The target is tubulin-specific chaperone A from Neoptera.

Target sequence: MSDPRLRQLTIKTGVVKRLSKEKVVYEKEVVTQQNRIDKLKASGSDDHVLRKQEEVLQESMMMIPDCQRRLAKAHEELSEMIKNEEELKETEQYQAAVAALEDAKVNLPQKITA

Starting binder: SRDEALEIVEEAAEEREELRDEVMNRLQELAEETKGTGLAEIVEELIIIARSIFREMGRIIDELIERLQ

Predicted complex (target, then binder):
């Protein structure tokens, strides 16, 4: 009926895709929050309001490296499975996993490049 | 079983993402509708709180998936 490896591929692929999407969401939140803070400063908002908004910004900024660390782990695990299960190459689950690994590369932690 | 628990948690992760997108979109629309009114500050605070709640939910879900693998 179902091959448990196909279920594992689906689950691990979902983790990679979700973490990659979350990193992008946090990056957008940082930009949005910075713009909001700039507008509040220009309008002369109260120091208490600005301090609260700065705390929110800091939280969003710290989530980016956390997402990247979790993504790197999930990405490595799925990559290992792809290498070990080449007999599943023709399945939709395997092909989706390969695509997800490729799509997520841009969201991995800093590469060693000049 | 472990596999069944993983499937449930991954389904919850997808549902959380969908709910976050819907709630945040609705709150952003409300923020635009209430701009310049006495409700604007409260709506902005709700956006901050909602964002924090979804962020923490996502972190917990990721931890559960990692421990169940």
């Amino acid at each position: 009926m179902s091959d448990p490896r196909l279920r594992q591929l689906t689950i691990k692929t979902g983790v990679v895709k979700r973490l990659s999407k979350e990193k992008v969401v946090y990056e957008k939140e940082v930009v949005t929050q910075q713009n909001r803070i700039d507008k509040l400063k220009a309008s002369g908002s109260d120091d208490h309001v600005l301090r609260k908004q700065e705390e929110v910004l800091q939280e969003s900024m710290m989530m980016i490296p956390d997402c990247q660390r979790r993504l790197a782990k999930a990405h490595e695990e799925l990559s290992e499975m792809i290498k070990n299960e080449e007999e599943l190459k023709e399945t939709e689950q395997y092909q989706a996993a390969v695509a997800a690994l490729e799509d997520a590369k841009v969201n991995l932690p800093q590469k060693i490049t000049a | 079983s472990r596999d069944e628990a993983l499937e449930i948690v991954e389904e919850a992760a997808e549902e959380r993402e969908e709910l976050r997108d819907e709630v945040m979109n609705r709150l952003q629309e409300l923020a635009e509708e209430t701009k310049g009114t006495g409700l604007a500050e409260i709506v902005e605070e709700l956006i901050i709180i909602a964002r924090s709640i979804f962020r923490e939910m996502g972190r917990i879900i990721d931890e559960l998936i990692e421990r169940l693998q």

All structures and outcomes here come from computation and interface scoring, with nothing measured by experiment.

The first step, E4L+R16M+R59Y, is a predicted loss against the starting design, which stays as the template. Binder Arg16 forms a salt bridge with target Glu22, whereas binder Glu4 only grazes target Arg7 and binder Arg59 has no consistent partner. The variant cannot be placed reliably on the target. Losing the charge at position 16 is the obvious suspect, but the three replacements are not tested separately.

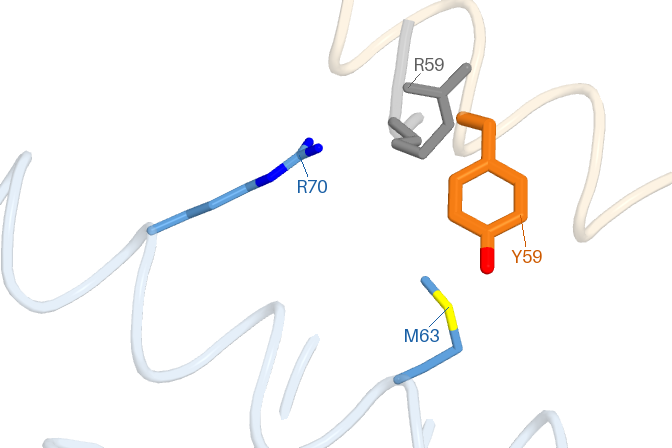
R59Y near target Met63 and Arg70, with the old side chain in gray, the new one in orange and target residues in blue. Each close-up shows one of several predicted models, with close polar atoms joined by dashes; the discussion ignores those that don't recur across predictions.

D21E is disfavored by the calculation. Asp21, on the binder's first helix, pairs with target Lys21, and with glutamate there the model finds no dependable binding mode. The charge is unchanged, so the extra methylene may put the carboxylate in a less useful place.

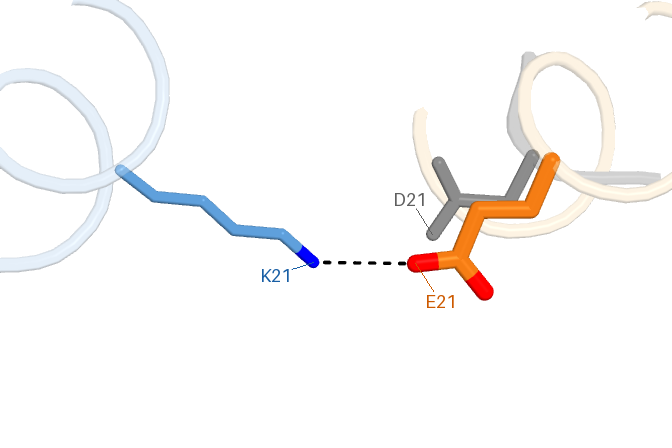
D21E beside target Lys21.

Next, E41D+R55Q+D62R gives a large predicted loss and leaves the binder's placement uncertain. All three sit on its second helix, where Glu41 makes no regular contact. Binder Arg55, however, lies against target Tyr26 and Met63, forms salt bridges with Glu29 and Glu59, and hydrogen-bonds to Ser60. A shorter, neutral glutamine is unlikely to sustain that network, while D62R turns the acidic partner of target Arg18 into a like charge.

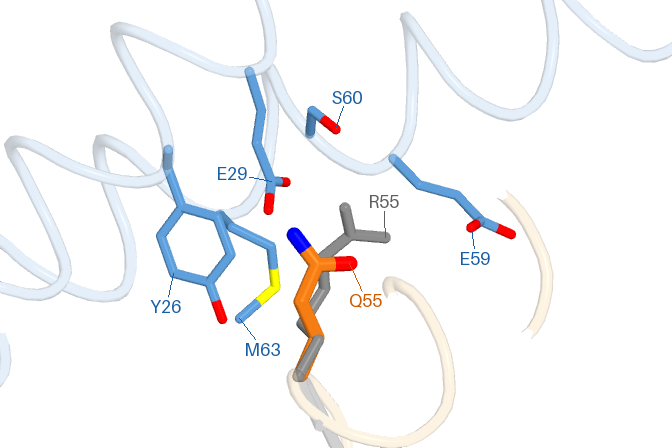
R55Q overlaid on the earlier pose, with target Tyr26, Glu29, Glu59, Ser60 and Met63.

E17D+L46I+D62R is inferior by the score. In the template, binder Glu17 rests on target Arg18 and pairs with Lys21, close to the like-charged Glu22, while binder Leu46 has no lasting contact. The variant gives no trustworthy pose to inspect. Reversing the charge opposite target Arg18 is again a plausible cost, though the other replacements may contribute.

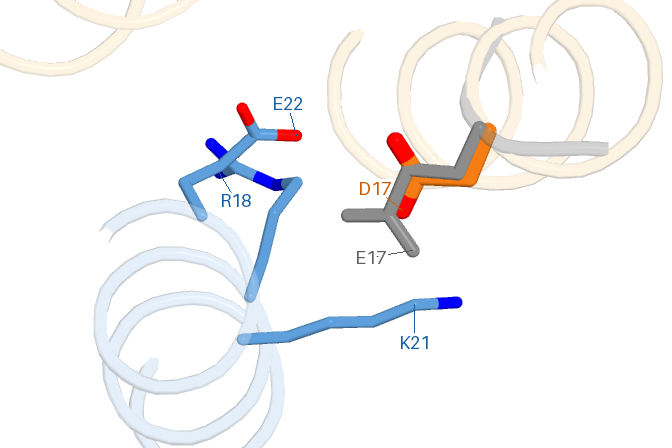
E17D overlaid on the earlier pose, with target Arg18, Lys21 and Glu22.

With S52E the score is essentially unchanged, and the replacement is not kept. Ser52 on the binder's second helix has no settled partner. Glutamate there approaches the negative charge of target Glu59, and binder Arg51 loses its hydrogen bond to target Gln33, but neither change appears to matter much.

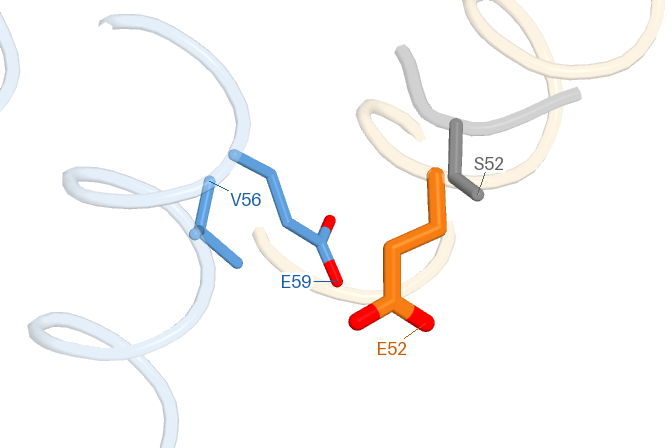
S52E with target Val56 and Glu59.

E17K is predicted to destabilize the complex severely, and no clear binding mode remains. Lysine could in principle pair with the nearby target Glu22, but it gives up the salt bridge to target Lys21 and brings positive charge next to both Lys21 and Arg18. Those basic neighbors seem to dominate what this position tolerates.

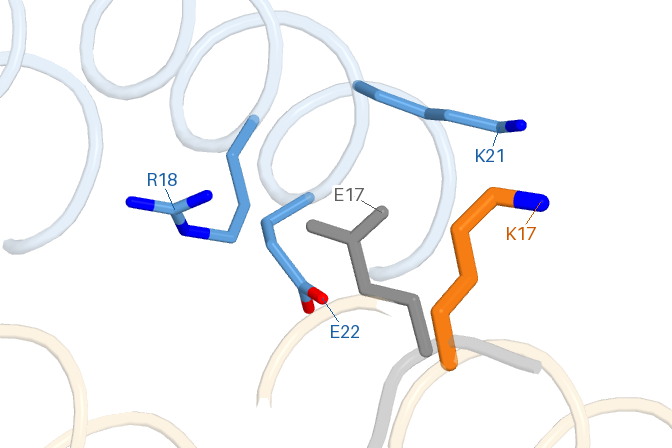
E17K among target Arg18, Lys21 and Glu22.

L6Y brings a predicted gain and becomes the template. Near the start of the binder's first helix, tyrosine packs against target Ile11 just as leucine does, perhaps offering it a broader surface. Elsewhere, binder Leu68 gains a backbone hydrogen bond with target Arg7, and binder Arg2 moves near that same positive residue. The benefit therefore need not come from the ring's own contact.

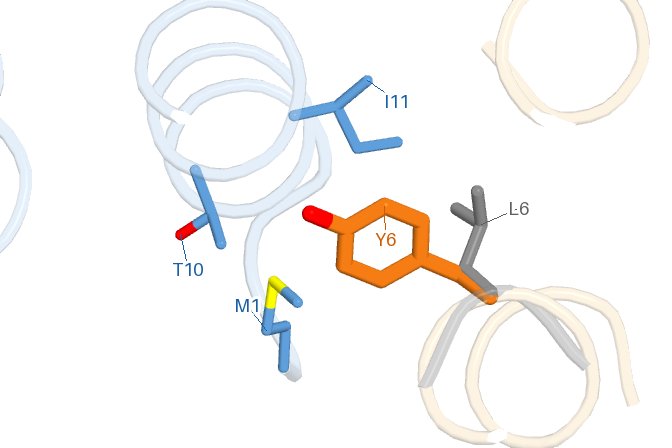
L6Y with target Met1, Thr10 and Ile11, the old binder superposed on the new pose.

The step E17D+G58F+Q62 replacement, written in full as E17D+G58F+D62Q, is favored by the calculation, and all three are carried forward. Where binder Gly58 has no steady contact, phenylalanine nestles against target Leu19, Glu22, Met63 and Cys67. Binder Asp62, paired by now with target Arg70, becomes a glutamine that simply leans on it. The pose shifts: binder position 17 gives up its bridge to target Lys21 as binder Asp21 regains one, and binder Arg55 loses its bridge to target Glu59. Covering a largely nonpolar patch with a ring is an attractive explanation, although this step does not isolate it.

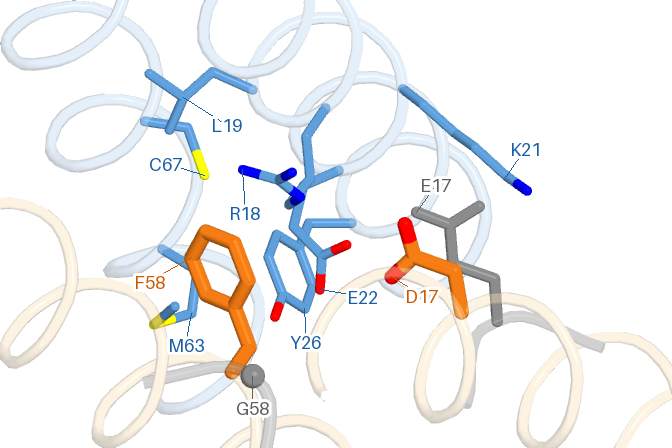
E17D and G58F with target Arg18, Leu19, Lys21, Glu22, Tyr26, Met63 and Cys67.

R20W is far inferior by the score. Arg20 on the binder's first helix forms a salt bridge with target Glu22 despite lying near target Lys21. Tryptophan removes both the attraction and the repulsion, and the binder no longer docks convincingly. The bridge probably outweighs the repulsion, and the bulky indole may also fit poorly.

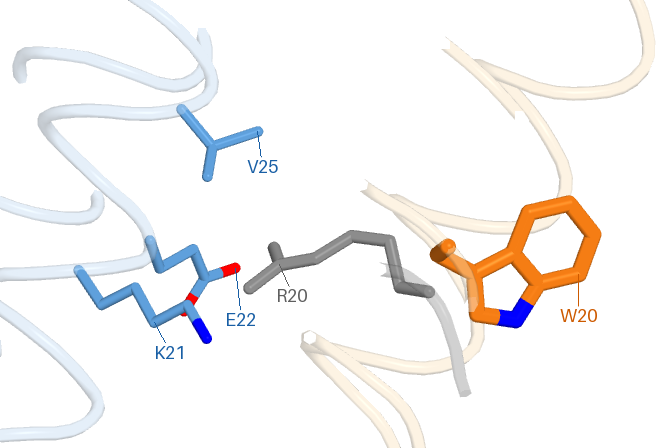
R20W next to target Lys21, Glu22 and Val25.

A large predicted loss follows from R16K+R55Y+E66R, with no reliable pose. Each replacement alters a salt bridge: binder Arg16 to target Glu22, binder Arg55 to target Glu29, and binder Glu66 to target Arg70. Lysine keeps the charge with less reach, tyrosine removes it, and arginine at 66 reverses it. Any of these could hurt, and their shares cannot be separated.

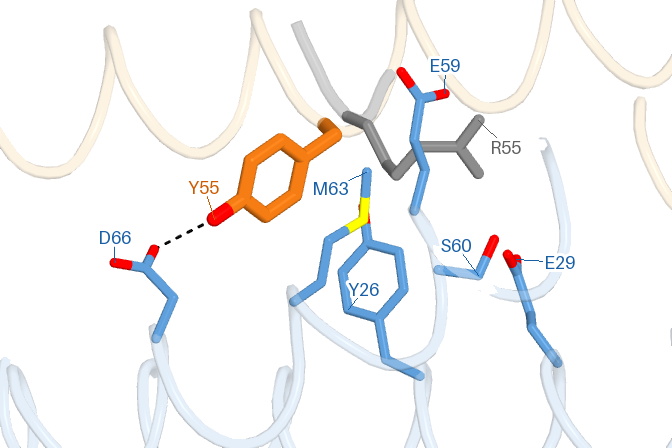
R55Y with target Tyr26, Glu29, Glu59, Ser60, Met63 and Asp66.

The calculation disfavors D3Y. Binder Asp3 touches target Arg7 and makes a backbone hydrogen bond with it, while tyrosine keeps only the packing. Binder Arg55 recovers its bridge to target Glu59, evidently without making up the difference. A small acid seems better suited to this basic spot than a neutral ring.

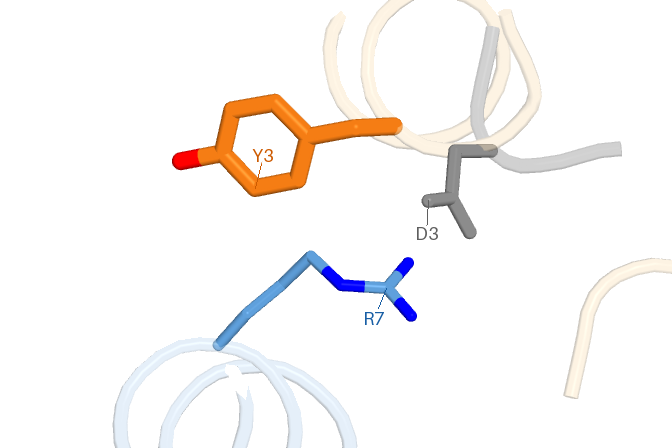
D3Y beside target Arg7.

I48F is predicted to destabilize the complex greatly. Both side chains reach target Val56 from the binder's second helix, but the neighboring contacts rearrange. Binder Arg51 drops its hydrogen bond to target Gln33 and takes over target Glu29 from binder Arg55, binder Phe58 loses touch with target Met63, and binder Lys35 nears target Lys39. The larger ring probably disturbs how the whole helix sits.

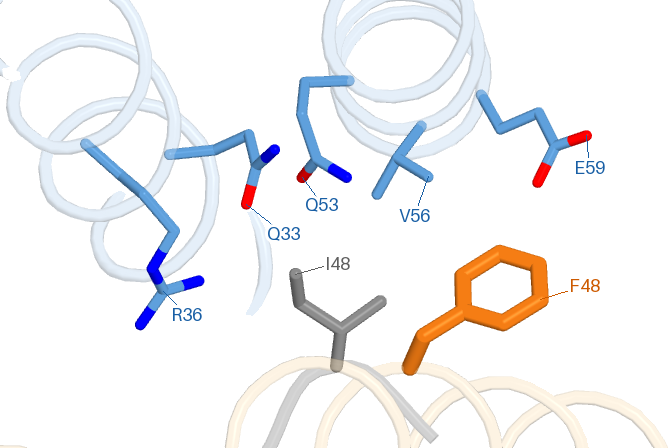
I48F with target Gln33, Arg36, Gln53, Val56 and Glu59.

D17W is strongly disfavored by the calculation, and the binding mode becomes undefined. In this template, binder Asp17 shows only an unfavorable proximity to target Glu22, so its contacts do not explain the result. Tryptophan may be too large, or negative charge may be useful near target Arg18 and Lys21 even without a direct bridge.

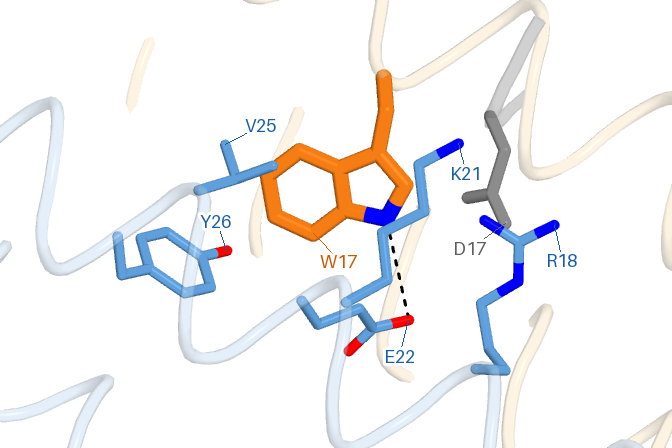
D17W with target Arg18, Lys21, Glu22, Val25 and Tyr26.

E7D is neutral by the score, so the template keeps Glu7. The shorter acid retains the salt bridge to target Arg7 but no longer packs against it, and binder Arg55 again pairs with target Glu59. Side-chain length appears less critical here than at binder position 21.

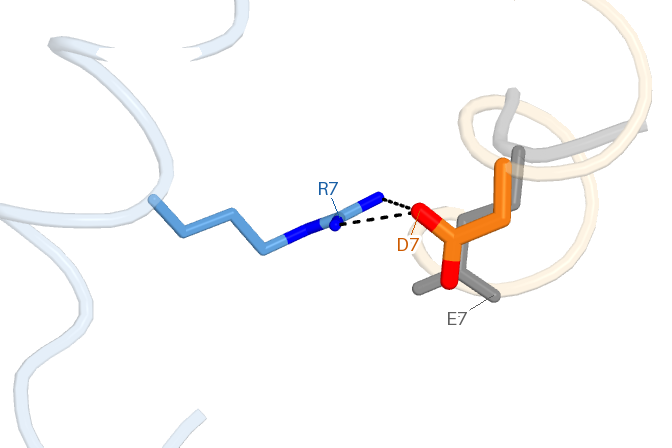
E7D beside target Arg7.

F58P produces a large predicted loss, and the model cannot settle on a placement. The replacement removes the binder ring that covers target Leu19, Glu22, Met63 and Cys67. Proline also lacks the backbone NH needed for helical hydrogen bonding, so lost packing and a distorted second helix are both plausible causes.

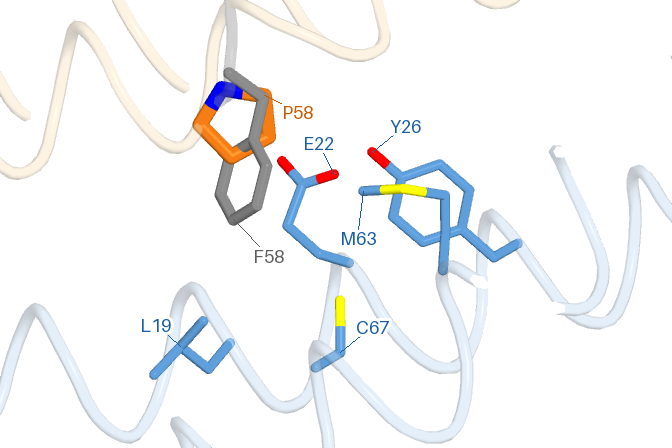
F58P with target Leu19, Glu22, Tyr26, Met63 and Cys67.

A13D is predicted to stabilize the complex substantially and joins the template. Ala13 on the binder's first helix merely touches target Arg18, whereas aspartate forms a salt bridge with it. Binder Glu10 adds a backbone hydrogen bond with that arginine and packs against target Val15. Binder Glu7 replaces Tyr6 against target Ile11, and binder Asp3 stops packing against target Arg7. The likely lesson is that a small residue already facing a charged group is a good place for the opposite charge.

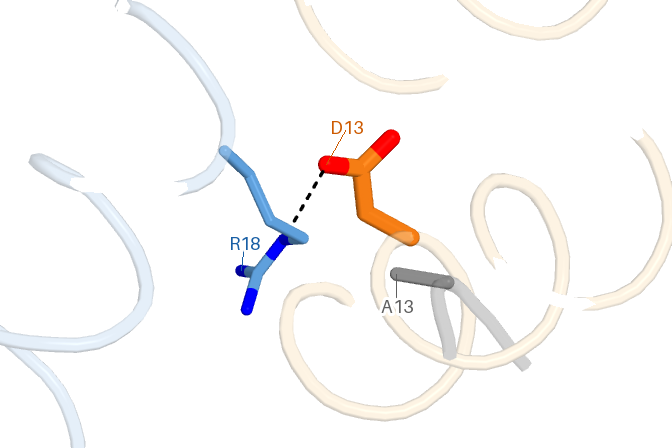
A13D beside target Arg18.

E10L+R16E+F58V falls far below the new template by the score and yields no credible pose. Leucine cannot keep the salt bridge from binder position 10 to target Arg18, glutamate at 16 would face the like-charged target Glu22, and valine at 58 offers much less surface to the patch around target Leu19 and Met63. Each is a reasonable suspect.

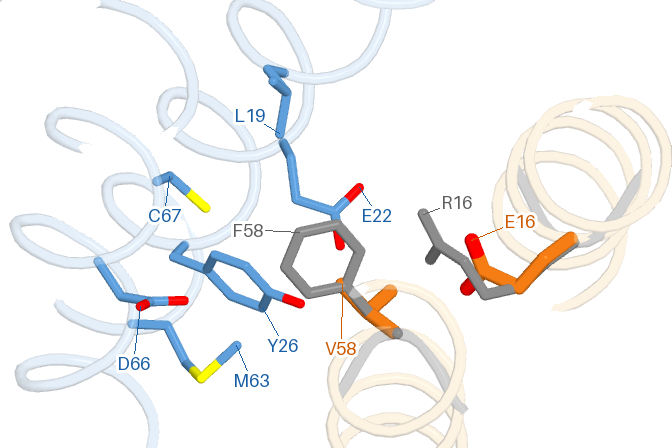
F58V and R16E overlaid on the earlier pose, with target Leu19, Glu22, Tyr26, Met63, Asp66 and Cys67.

For E11L+D17E+Q62D, the result is a large predicted loss. Binder Glu11 pairs with target Arg7, and leucine finds no contact in its place. Binder Asp17 by now bridges to target Lys21 and packs against it and Arg18, while glutamate keeps the bridge without the packing. Binder Asp62 gains bridges to target Arg18 and Arg70, but the pose shifts. Binder Glu7 loses its hold on target Arg7 and Ile11, which pass to binder Asp3 and Tyr6, and binder Glu10 leaves target Val15. New salt bridges evidently do not guarantee a better interface overall.

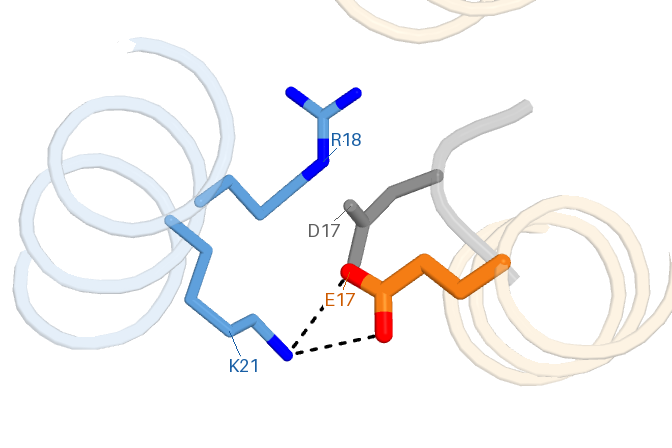
D17E with target Arg18 and Lys21.

The best design carries L6Y+A13D+D17+G58F+D62Q, with Asp17 coming from E17D. It is far superior to the start by the score, and its interface is modelled with confidence.

Final binder: SRDEAYEIVEEADEERDELRDEVMNRLQELAEETKGTGLAEIVEELIIIARSIFREMFRIIQELIERLQ

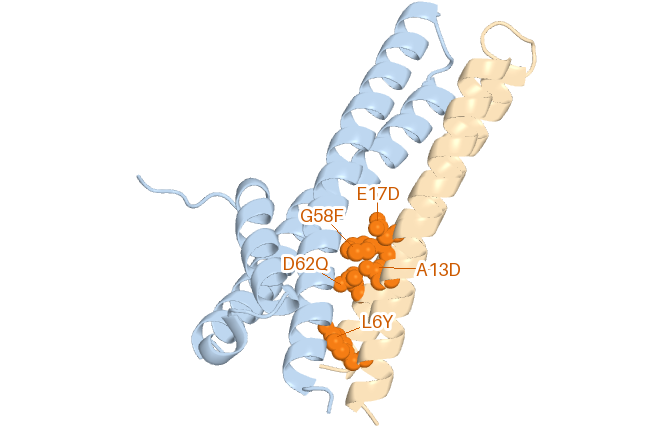
The final complex, with the target in pale blue, the binder in pale orange and side chains that differ from the start as orange spheres.

On the binder's first helix, the predictions favor acids along the target's basic stretch: Glu7 and Glu11 for target Arg7, Glu10 and especially Asp13 for target Arg18, and Asp17 and Asp21 for target Lys21. Binder Arg16 and Arg20 supply the opposite charge for target Glu22.

On the second helix, they favor Phe58 over the patch formed by target Leu19, Met63 and Cys67, a moderately sized Ile48 against target Val56, and Arg55 reaching target Tyr26, Glu29 and Ser60. Acids flank this region, with binder Glu44 and Glu45 at target Arg36, and binder Glu66, alongside the neutral Gln62, at target Arg70.

The predictions argue against bulky aromatics at binder positions 3, 17, 20 and 48, lysine at 17, a longer acid at 21 and proline at 58. Designs with reversed charges at 16, 62 or 66, or without Arg55, also fare poorly, though that evidence comes only from combined replacements.